# Tuning a minibinder against 3-hydroxyisobutyryl-CoA hydrolase

How can a small protein cover a surface where greasy and charged side chains lie close together? This site on 3-hydroxyisobutyryl-CoA hydrolase, from a flowering plant, presents helices rich in leucine and phenylalanine, with arginine, lysine and glutamate among them and in the adjoining loops. A binder has to bury the nonpolar groups while leaving the charges either a partner or access to water.

Target sequence: MNRVEIINKCFSRKTVEEILSSLEEEMETGTDKWIVEAISSLKSASPTSLKITLRSIREGRVLKLEHCLSREFTLCRHFMRRTVNNDFYEGARAMLIDKDKKPKWEPPQLWQVSEEMVDRFFAEAEDDDEWENLHLPNRSGLSNPMKPKL

The starting minibinder had 94 residues and met the target with a set of β-strands and a C-terminal helix.

Starting sequence: MESFFVKDDDGTKETLTYKDPRITVKLTLEVDDDGNYVLELKLTVYDSDGNPLYVKVKKTVYQDDDDGYKVVYEIDGDDGDFLSFFLPFFFFPH

Predicted starting complex, target first:
Amino acid sequence: MNRVEIINKCFSRKTVEEILSSLEEEMETGTDKWIVEAISSLKSASPTSLKITLRSIREGRVLKLEHCLSREFTLCRHFMRRTVNNDFYEGARAMLIDKDKKPKWEPPQLWQVSEEMVDRFFAEAEDDDEWENLHLPNRSGLSNPMKPKL
Amino acid sequence: MESFFVKDDDGTKETLTYKDPRITVKLTLEVDDDGNYVLELKLTVYDSDGNPLYVKVKKTVYQDDDDGYKVVYEIDGDDGDFLSFFLPFFFFPH
Repeated sequence: MNRVEIINKCFSRKTVEEILSSLEEEMETGTDKWIVEAISSLKSASPTSLKITLRSIREGRVLKLEHCLSREFTLCRHFMRRTVNNDFYEGARAMLIDKDKKPKWEPPQLWQVSEEMVDRFFAEAEDDDEWENLHLPNRSGLSNPMKPKL
Repeated sequence: MESFFVKDDDGTKETLTYKDPRITVKLTLEVDDDGNYVLELKLTVYDSDGNPLYVKVKKTVYQDDDDGYKVVYEIDGDDGDFLSFFLPFFFFPH
């Protein structure tokens, strides 16, 4: 199975836990360095960040561009304001300040991240909140849907 | 710990600035003069020895002539793998 086939197989799974399990199975039958590096990265990254990322990617496929960008800003706001946990600043502490490369994530494991926690990162401002939701203008004359080019 | 929220008068730019004793984070989302969407994260960190580290990540979305768009990422500075550990969604195209 070539790299593209393995990527499609493993990353088509519904959850981060299933993606990780699928990659671990492929590692048992092969020795590809990129699989080892992917597993290491998934195990080292913030569990809440991983679940938020997967949800954002999948839901973003059906959103207009301005909604995707507004959502990305909202996710960053919640990390910066510590609305749910301290992982943004713990990552900075471990990687940039103390440089021990041993962040203590909250929670430490993927299965400990509840759906309710993830939902809070996607929550937008309410009428009585101290911040306002971002409202990018819908650019006049744009064809919809917009498609990314890499 | 201090946080600031700044929005320009016409609502086309939003800036969030957060300060911690050793970390300043500035997040900006705007439409530039050419009509491109720009999402930018600026990080200023002082390590345990007091040395400054500056990291900037900029995501620019250009509209293409073919009714599509192009996403360009620019990273300035050395983030010590911080962004890969924490903000992988910041780098994914849509």

All structures and binding effects here were computed from modelled complexes, not measured. Each step was made on, and compared with, the best design so far, called the current lead.

## Step 1: F5V + L27V + D67L + F89R

F5V + L27V + D67L + F89R was predicted to be neutral. On strand 3, binder Val27 reached target Phe73, Cys76 and Met80, just as leucine had. Binder Val5 lost target Trp131, and position 67 stayed peripheral. In the binder's helix, Arg89 gave up the phenylalanine's contacts with target Thr53, Leu75, Cys76 and Phe79. Binder Leu87 picked up Phe79, but that hardly explains the tolerance.

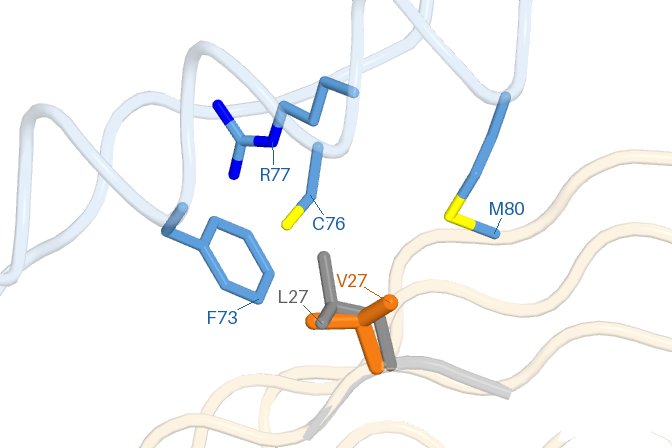
L27V near target Phe73, Cys76, Arg77 and Met80, with the old side chain gray, the new one orange and target residues blue. These views use one predicted model apiece and draw its polar contacts as dashes; the discussion ignores those that don't recur across predictions.

## Step 2: M1G + F92P

Predicted affinity hardly changed with M1G + F92P. Binder Met1 had rested against target Arg82, and binder Phe92 against target Thr53 and Ile57. Neither replacement held a lasting contact, suggesting that these terminal loop residues contributed little.

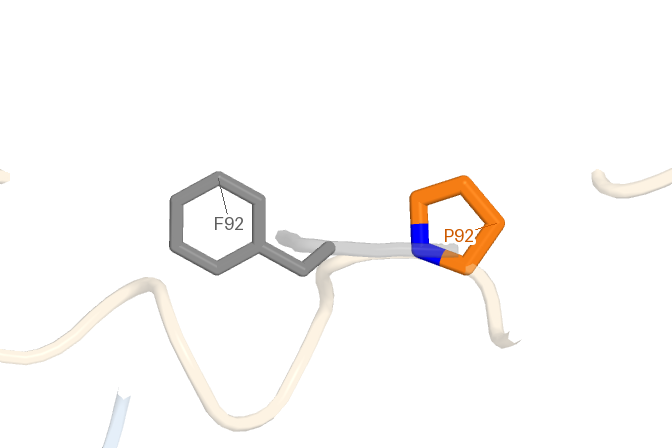
F92P, with the old binder laid onto the new pose and no target residue near enough to draw.

## Step 3: V25A + N36Q + Y69G + F86Y

V25A + N36Q + Y69G + F86Y gave a poorer predicted binder. On strand 6, binder Tyr69 had lain against target Leu65, Met146, Lys147 and Pro148, pairing its backbone with Lys147 and Lys149. Glycine, flexible and without a side chain, kept none of this, and the pose shifted. Binder Ala25 and Tyr86 retained their partners, while position 36 had been marginal. Losing Tyr69 is therefore the likeliest cause, though it was not isolated.

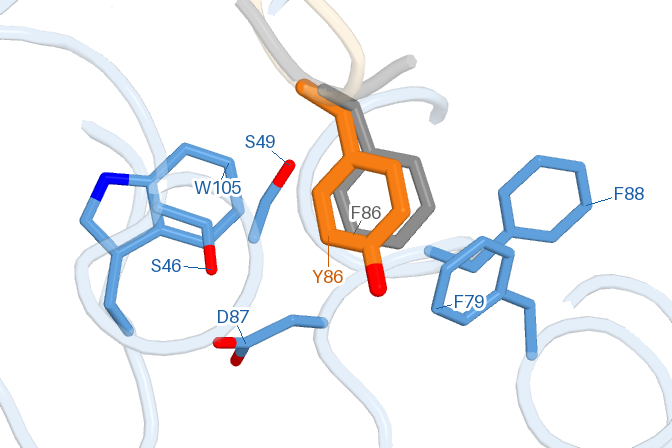
F86Y among target Ser46, Ser49, Phe79, Asp87, Phe88 and Trp105.

## Step 4: S3K + L43F + F86L + F89V

The design with S3K + L43F + F86L + F89V ranked lower. In the binder's helix, Leu86 lost target Ser46, Phe79 and Asp87, and Val89 lost target Cys76 and Phe79. Binder Phe43 gained contact with target Phe88 and Leu96, but binder Lys3 brought a positive charge near target Arg82. Charge repulsion or the removal of both helix rings may have outweighed that gain.

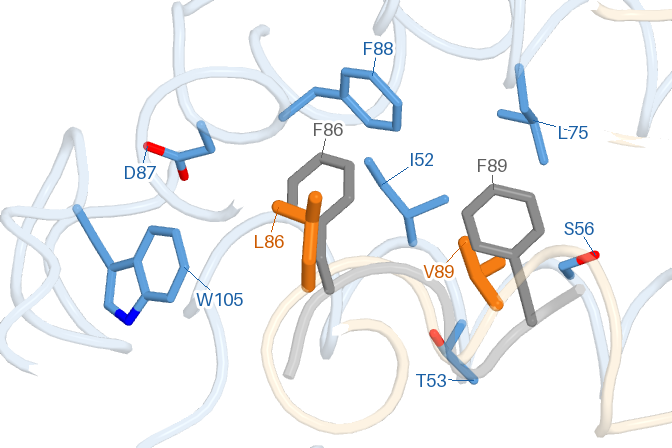
F86L + F89V with target Thr53, Leu75, Asp87, Phe88 and Trp105.

## Step 5: L27Q + D47S

L27Q + D47S was predicted to be deleterious. Binder Gln27 placed a polar amide beside target Phe73 and Cys76 and lost Met80. On strand 4, binder Ser47 gave up the aspartate's salt bridge to target Lys99 and its contact with Ile97. Either the cost of burying an amide or the broken charge pair could account for the result.

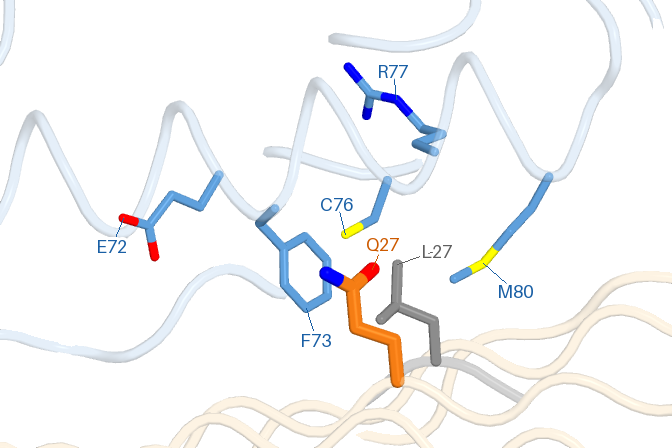
L27Q beside target Glu72, Phe73, Cys76, Arg77 and Met80.

## Step 6: L29Y + D67Y

L29Y + D67Y ranked level with the current lead. On strand 3, binder Tyr29 kept the leucine's partners, target Leu69, Phe73, Leu134 and Leu136, so this nonpolar patch apparently had room for a ring. Binder position 67 lost only a glancing contact with target Lys147.

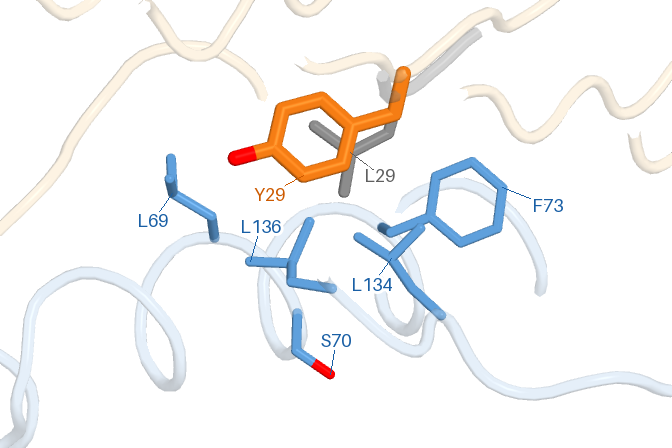
L29Y among target Leu69, Ser70, Phe73, Leu134 and Leu136.

## Step 7: D66H + K70W

D66H + K70W left predicted affinity about the same. Binder positions 66, in a loop, and 70, on strand 6, had no persistent target contact before or after. Even a large nonpolar side chain generally adds little without a surface to lie against.

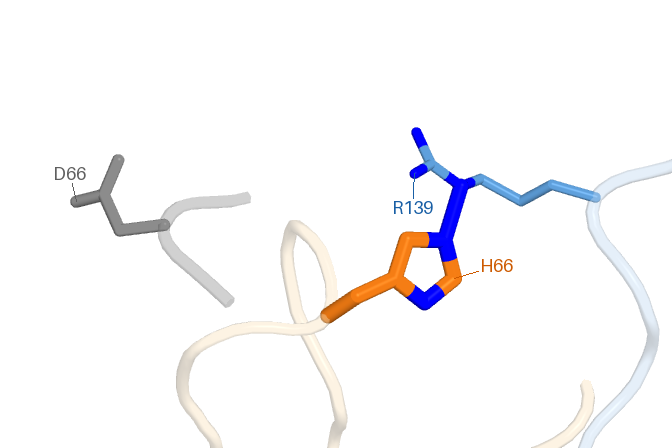
D66H and target Arg139, with the old binder laid onto the new pose.

## Step 8: Y18F + L27V

Y18F + L27V made neither a better nor a poorer predicted binder. Removing the hydroxyl of binder Tyr18, on strand 2, erased a hydrogen bond to target Arg82 and loosened contact with Tyr89. That bond seemed dispensable, perhaps because water could replace it. Binder Val27 again preserved the leucine's contacts.

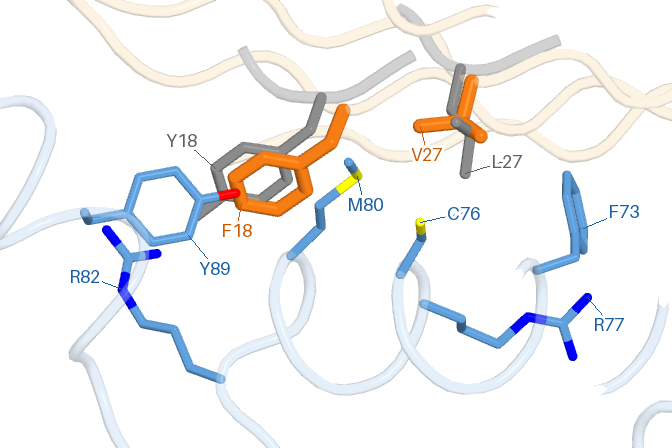
Y18F + L27V with target Phe73, Cys76, Met80, Arg82 and Tyr89.

## Step 9: D79F + L87I

The predicted effect of D79F + L87I was neutral. Binder Asp79, in a loop, had only grazed target Leu96, and phenylalanine found no stable partner there. Binder helix position 87 stayed at the fringe, near target Ser49. The pose shifted, with gains and losses elsewhere that may have cancelled.

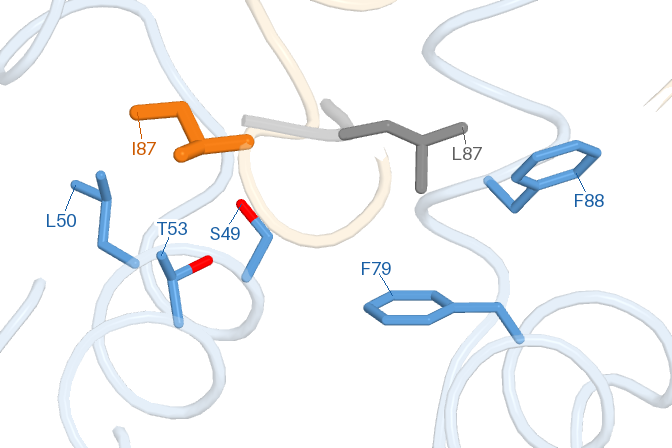
L87I near target Ser49, Leu50, Thr53, Phe79 and Phe88.

## Step 10: S3I + S48L + P88T + F90L

Predicted affinity decreased with S3I + S48L + P88T + F90L. Binder Ser48, in a loop, had formed a backbone hydrogen bond with target Ile97; leucine touched Ile97 and Asp98 but lost the bond. In the binder's helix, Thr88 left target Thr53, and Leu90 traded target Cys76 for Phe79. Binder Ile3 reached target Arg81, and the pose moved. The lost backbone pairing is one plausible cause among several.

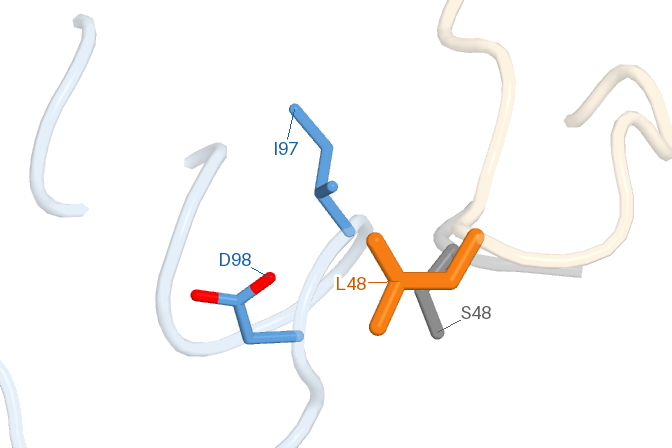
S48L beside target Ile97 and Asp98.

## Step 11: L16E + G35L + K70R + F89L

L16E + G35L + K70R + F89L ranked about the same as the current lead. On strand 2, binder Glu16 exchanged contact with target Met80 for salt bridges to Arg77 and Arg81, a natural match for an acid. Binder Leu35 lost the glycine's backbone hydrogen bond to target Arg139, binder Leu89 kept only target Phe79, and binder Arg70 stayed clear. The new charge pairs may have offset the losses.

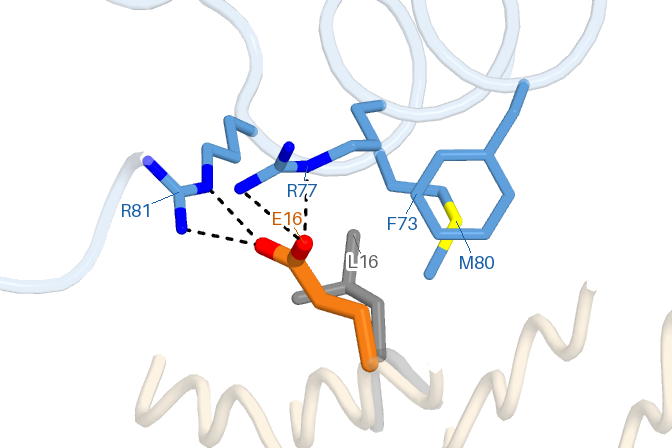
L16E with target Phe73, Arg77, Met80 and Arg81.

## Step 12: M1G + E14R + Y18H + K59R

M1G + E14R + Y18H + K59R was expected to bind about as well as the current lead, which remained the starting design. Binder Arg14 lost the glutamate's salt bridge to target Arg77 but still lay against Phe73 and Leu134. Binder His18 hydrogen-bonded to the backbone of target Met80 in place of Arg82, which binder Gly1 also left. Binder Arg59 conserved the salt bridge to target Glu72.

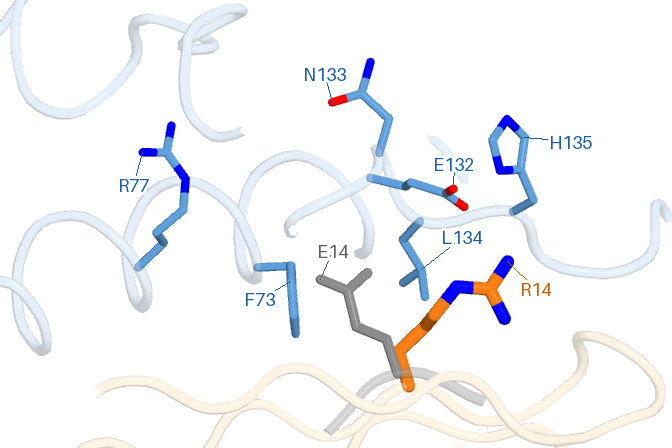
E14R near target Phe73, Arg77, Glu132 and Leu134.

## Step 13: Q63F + P88F

Q63F + P88F gave a better predicted binder and became the current lead. On strand 5, binder Gln63 had contacted target Arg139 and Leu142; phenylalanine kept Arg139 and swapped Leu142 for Leu65. Binder Phe88 kept the proline's contact with target Thr53, and in later modelling also reached Ala45 and Leu50. Both rings plausibly buried more nonpolar surface, and removing proline may have eased the helix, but their contributions were not separated.

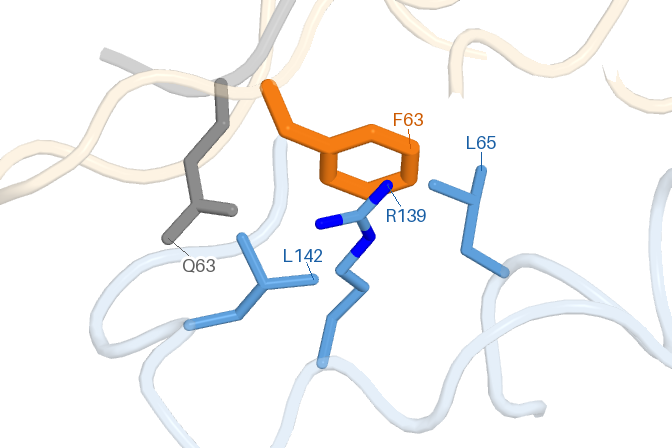
Q63F with target Leu65, Arg139 and Leu142.

## Step 14: E14R + K19T + I23M + G80P

Predicted affinity increased with E14R + K19T + I23M + G80P, and all four mutations joined the current lead. In the preceding lead, binder Glu14 had only skimmed the target, with no salt bridge to lose. Arginine lay against target Phe73 and Trp131 and hydrogen-bonded to the Glu132 backbone, in an acidic loop suited to a positive charge. Binder Met23 kept target Tyr89 but lost Ile97, while binder Thr19 and Pro80 made no lasting contact. Since E14R was also part of neutral step 12, the gain may reflect its new context or the accompanying mutations.

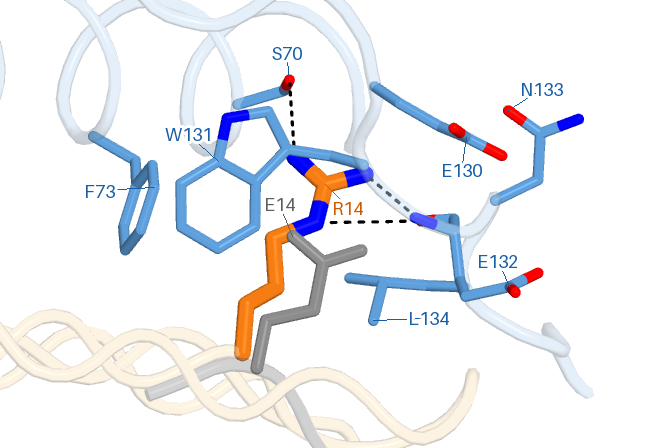
E14R with target Phe73, Glu130, Trp131, Glu132 and Leu134.

## Step 15: R14M + L29T + D47L + F63Q

The design with R14M + L29T + D47L + F63Q was expected to be a much weaker binder and was set aside. Binder Met14 lost target Trp131 and the bond to Glu132. The small, polar binder Thr29 kept only target Phe73, and binder Leu47 could not pair with target Lys99. Binder Gln63 merely brushed target Leu65 and Met146, where the ring had sat closely. Weakening several separate patches at once probably explains the large drop.

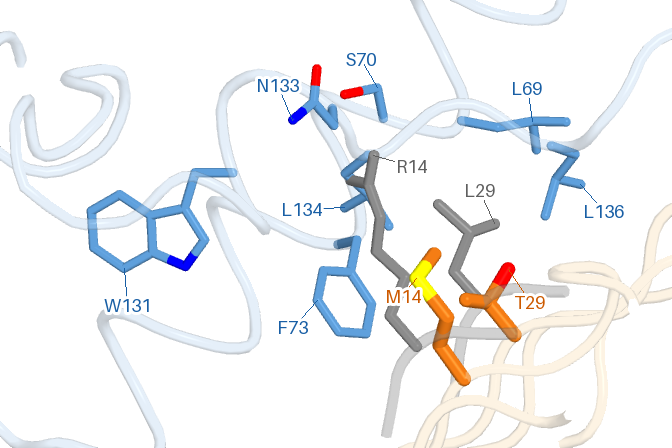
R14M + L29T with target Leu69, Ser70, Phe73, Trp131 and Leu134.

## Step 16: S48K + F88Y

S48K + F88Y ranked lower, leaving the current lead in place. Binder Lys48 lost the serine's hydrogen bonding to target Ile97, echoing step 10. Binder Tyr88 left target Leu50 and Thr53 for Ser44, Met95 and Trp105, while staying near Ala45. Either the disturbed loop or the relocated ring could be responsible.

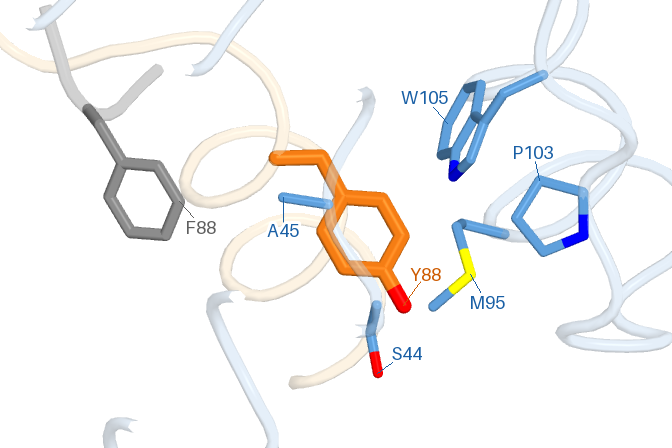
F88Y with target Ser44, Ala45, Met95, Pro103 and Trp105, the old binder laid onto the new pose.

## The final design

The best design came from step 14 and carried E14R + K19T + I23M + Q63F + G80P + P88F. It ranked far higher than the start, and its interface was predicted with confidence.

Final sequence: MESFFVKDDDGTKRTLTYTDPRMTVKLTLEVDDDGNYVLELKLTVYDSDGNPLYVKVKKTVYFDDDDGYKVVYEIDGDDPDFLSFFLFFFFFPH

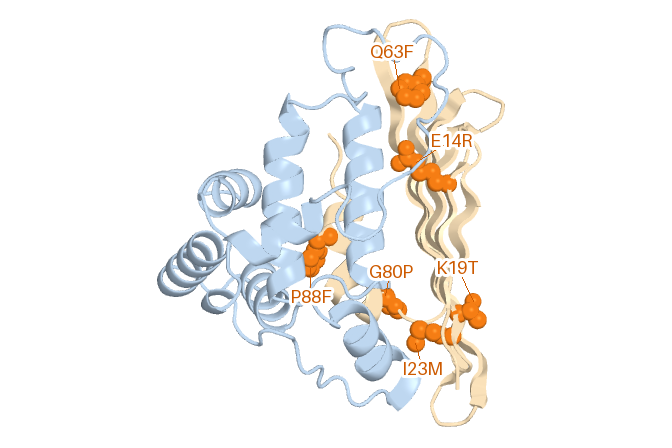
The final complex, with the target pale blue, the binder pale orange and side chains that differ from the start as orange spheres.

## What this target wants from a binder

The predictions favored broad nonpolar coverage secured by selected polar contacts. Because mutations always came in groups, each positional preference is an inference.

On the binder's strands, they favored leucine or valine at 27 and leucine or tyrosine at 29, both against target Phe73. Aromatic residues at binder 63 and 69 covered target Leu65 and Met146. In the binder's helix, phenylalanine was favored at 86, facing target Phe79 and Phe88, and at 88, facing target Leu50 and Thr53.

The favored polar pairs were binder Asp47 with target Lys99, binder Ser48 with the backbone of target Ile97 and, less certainly, binder Arg14 with the backbone of target Glu132.

Changes to avoid, judging by the lower-ranked designs, were polar residues at binder 27 or 29, glycine at 69, and replacement of Asp47, Ser48 or the phenylalanines at 63, 86 and 88. Binder positions 1, 18, 89 and 92 could lose contacts with little predicted cost, while added bulk at 67, 70 or 79 brought no predicted gain.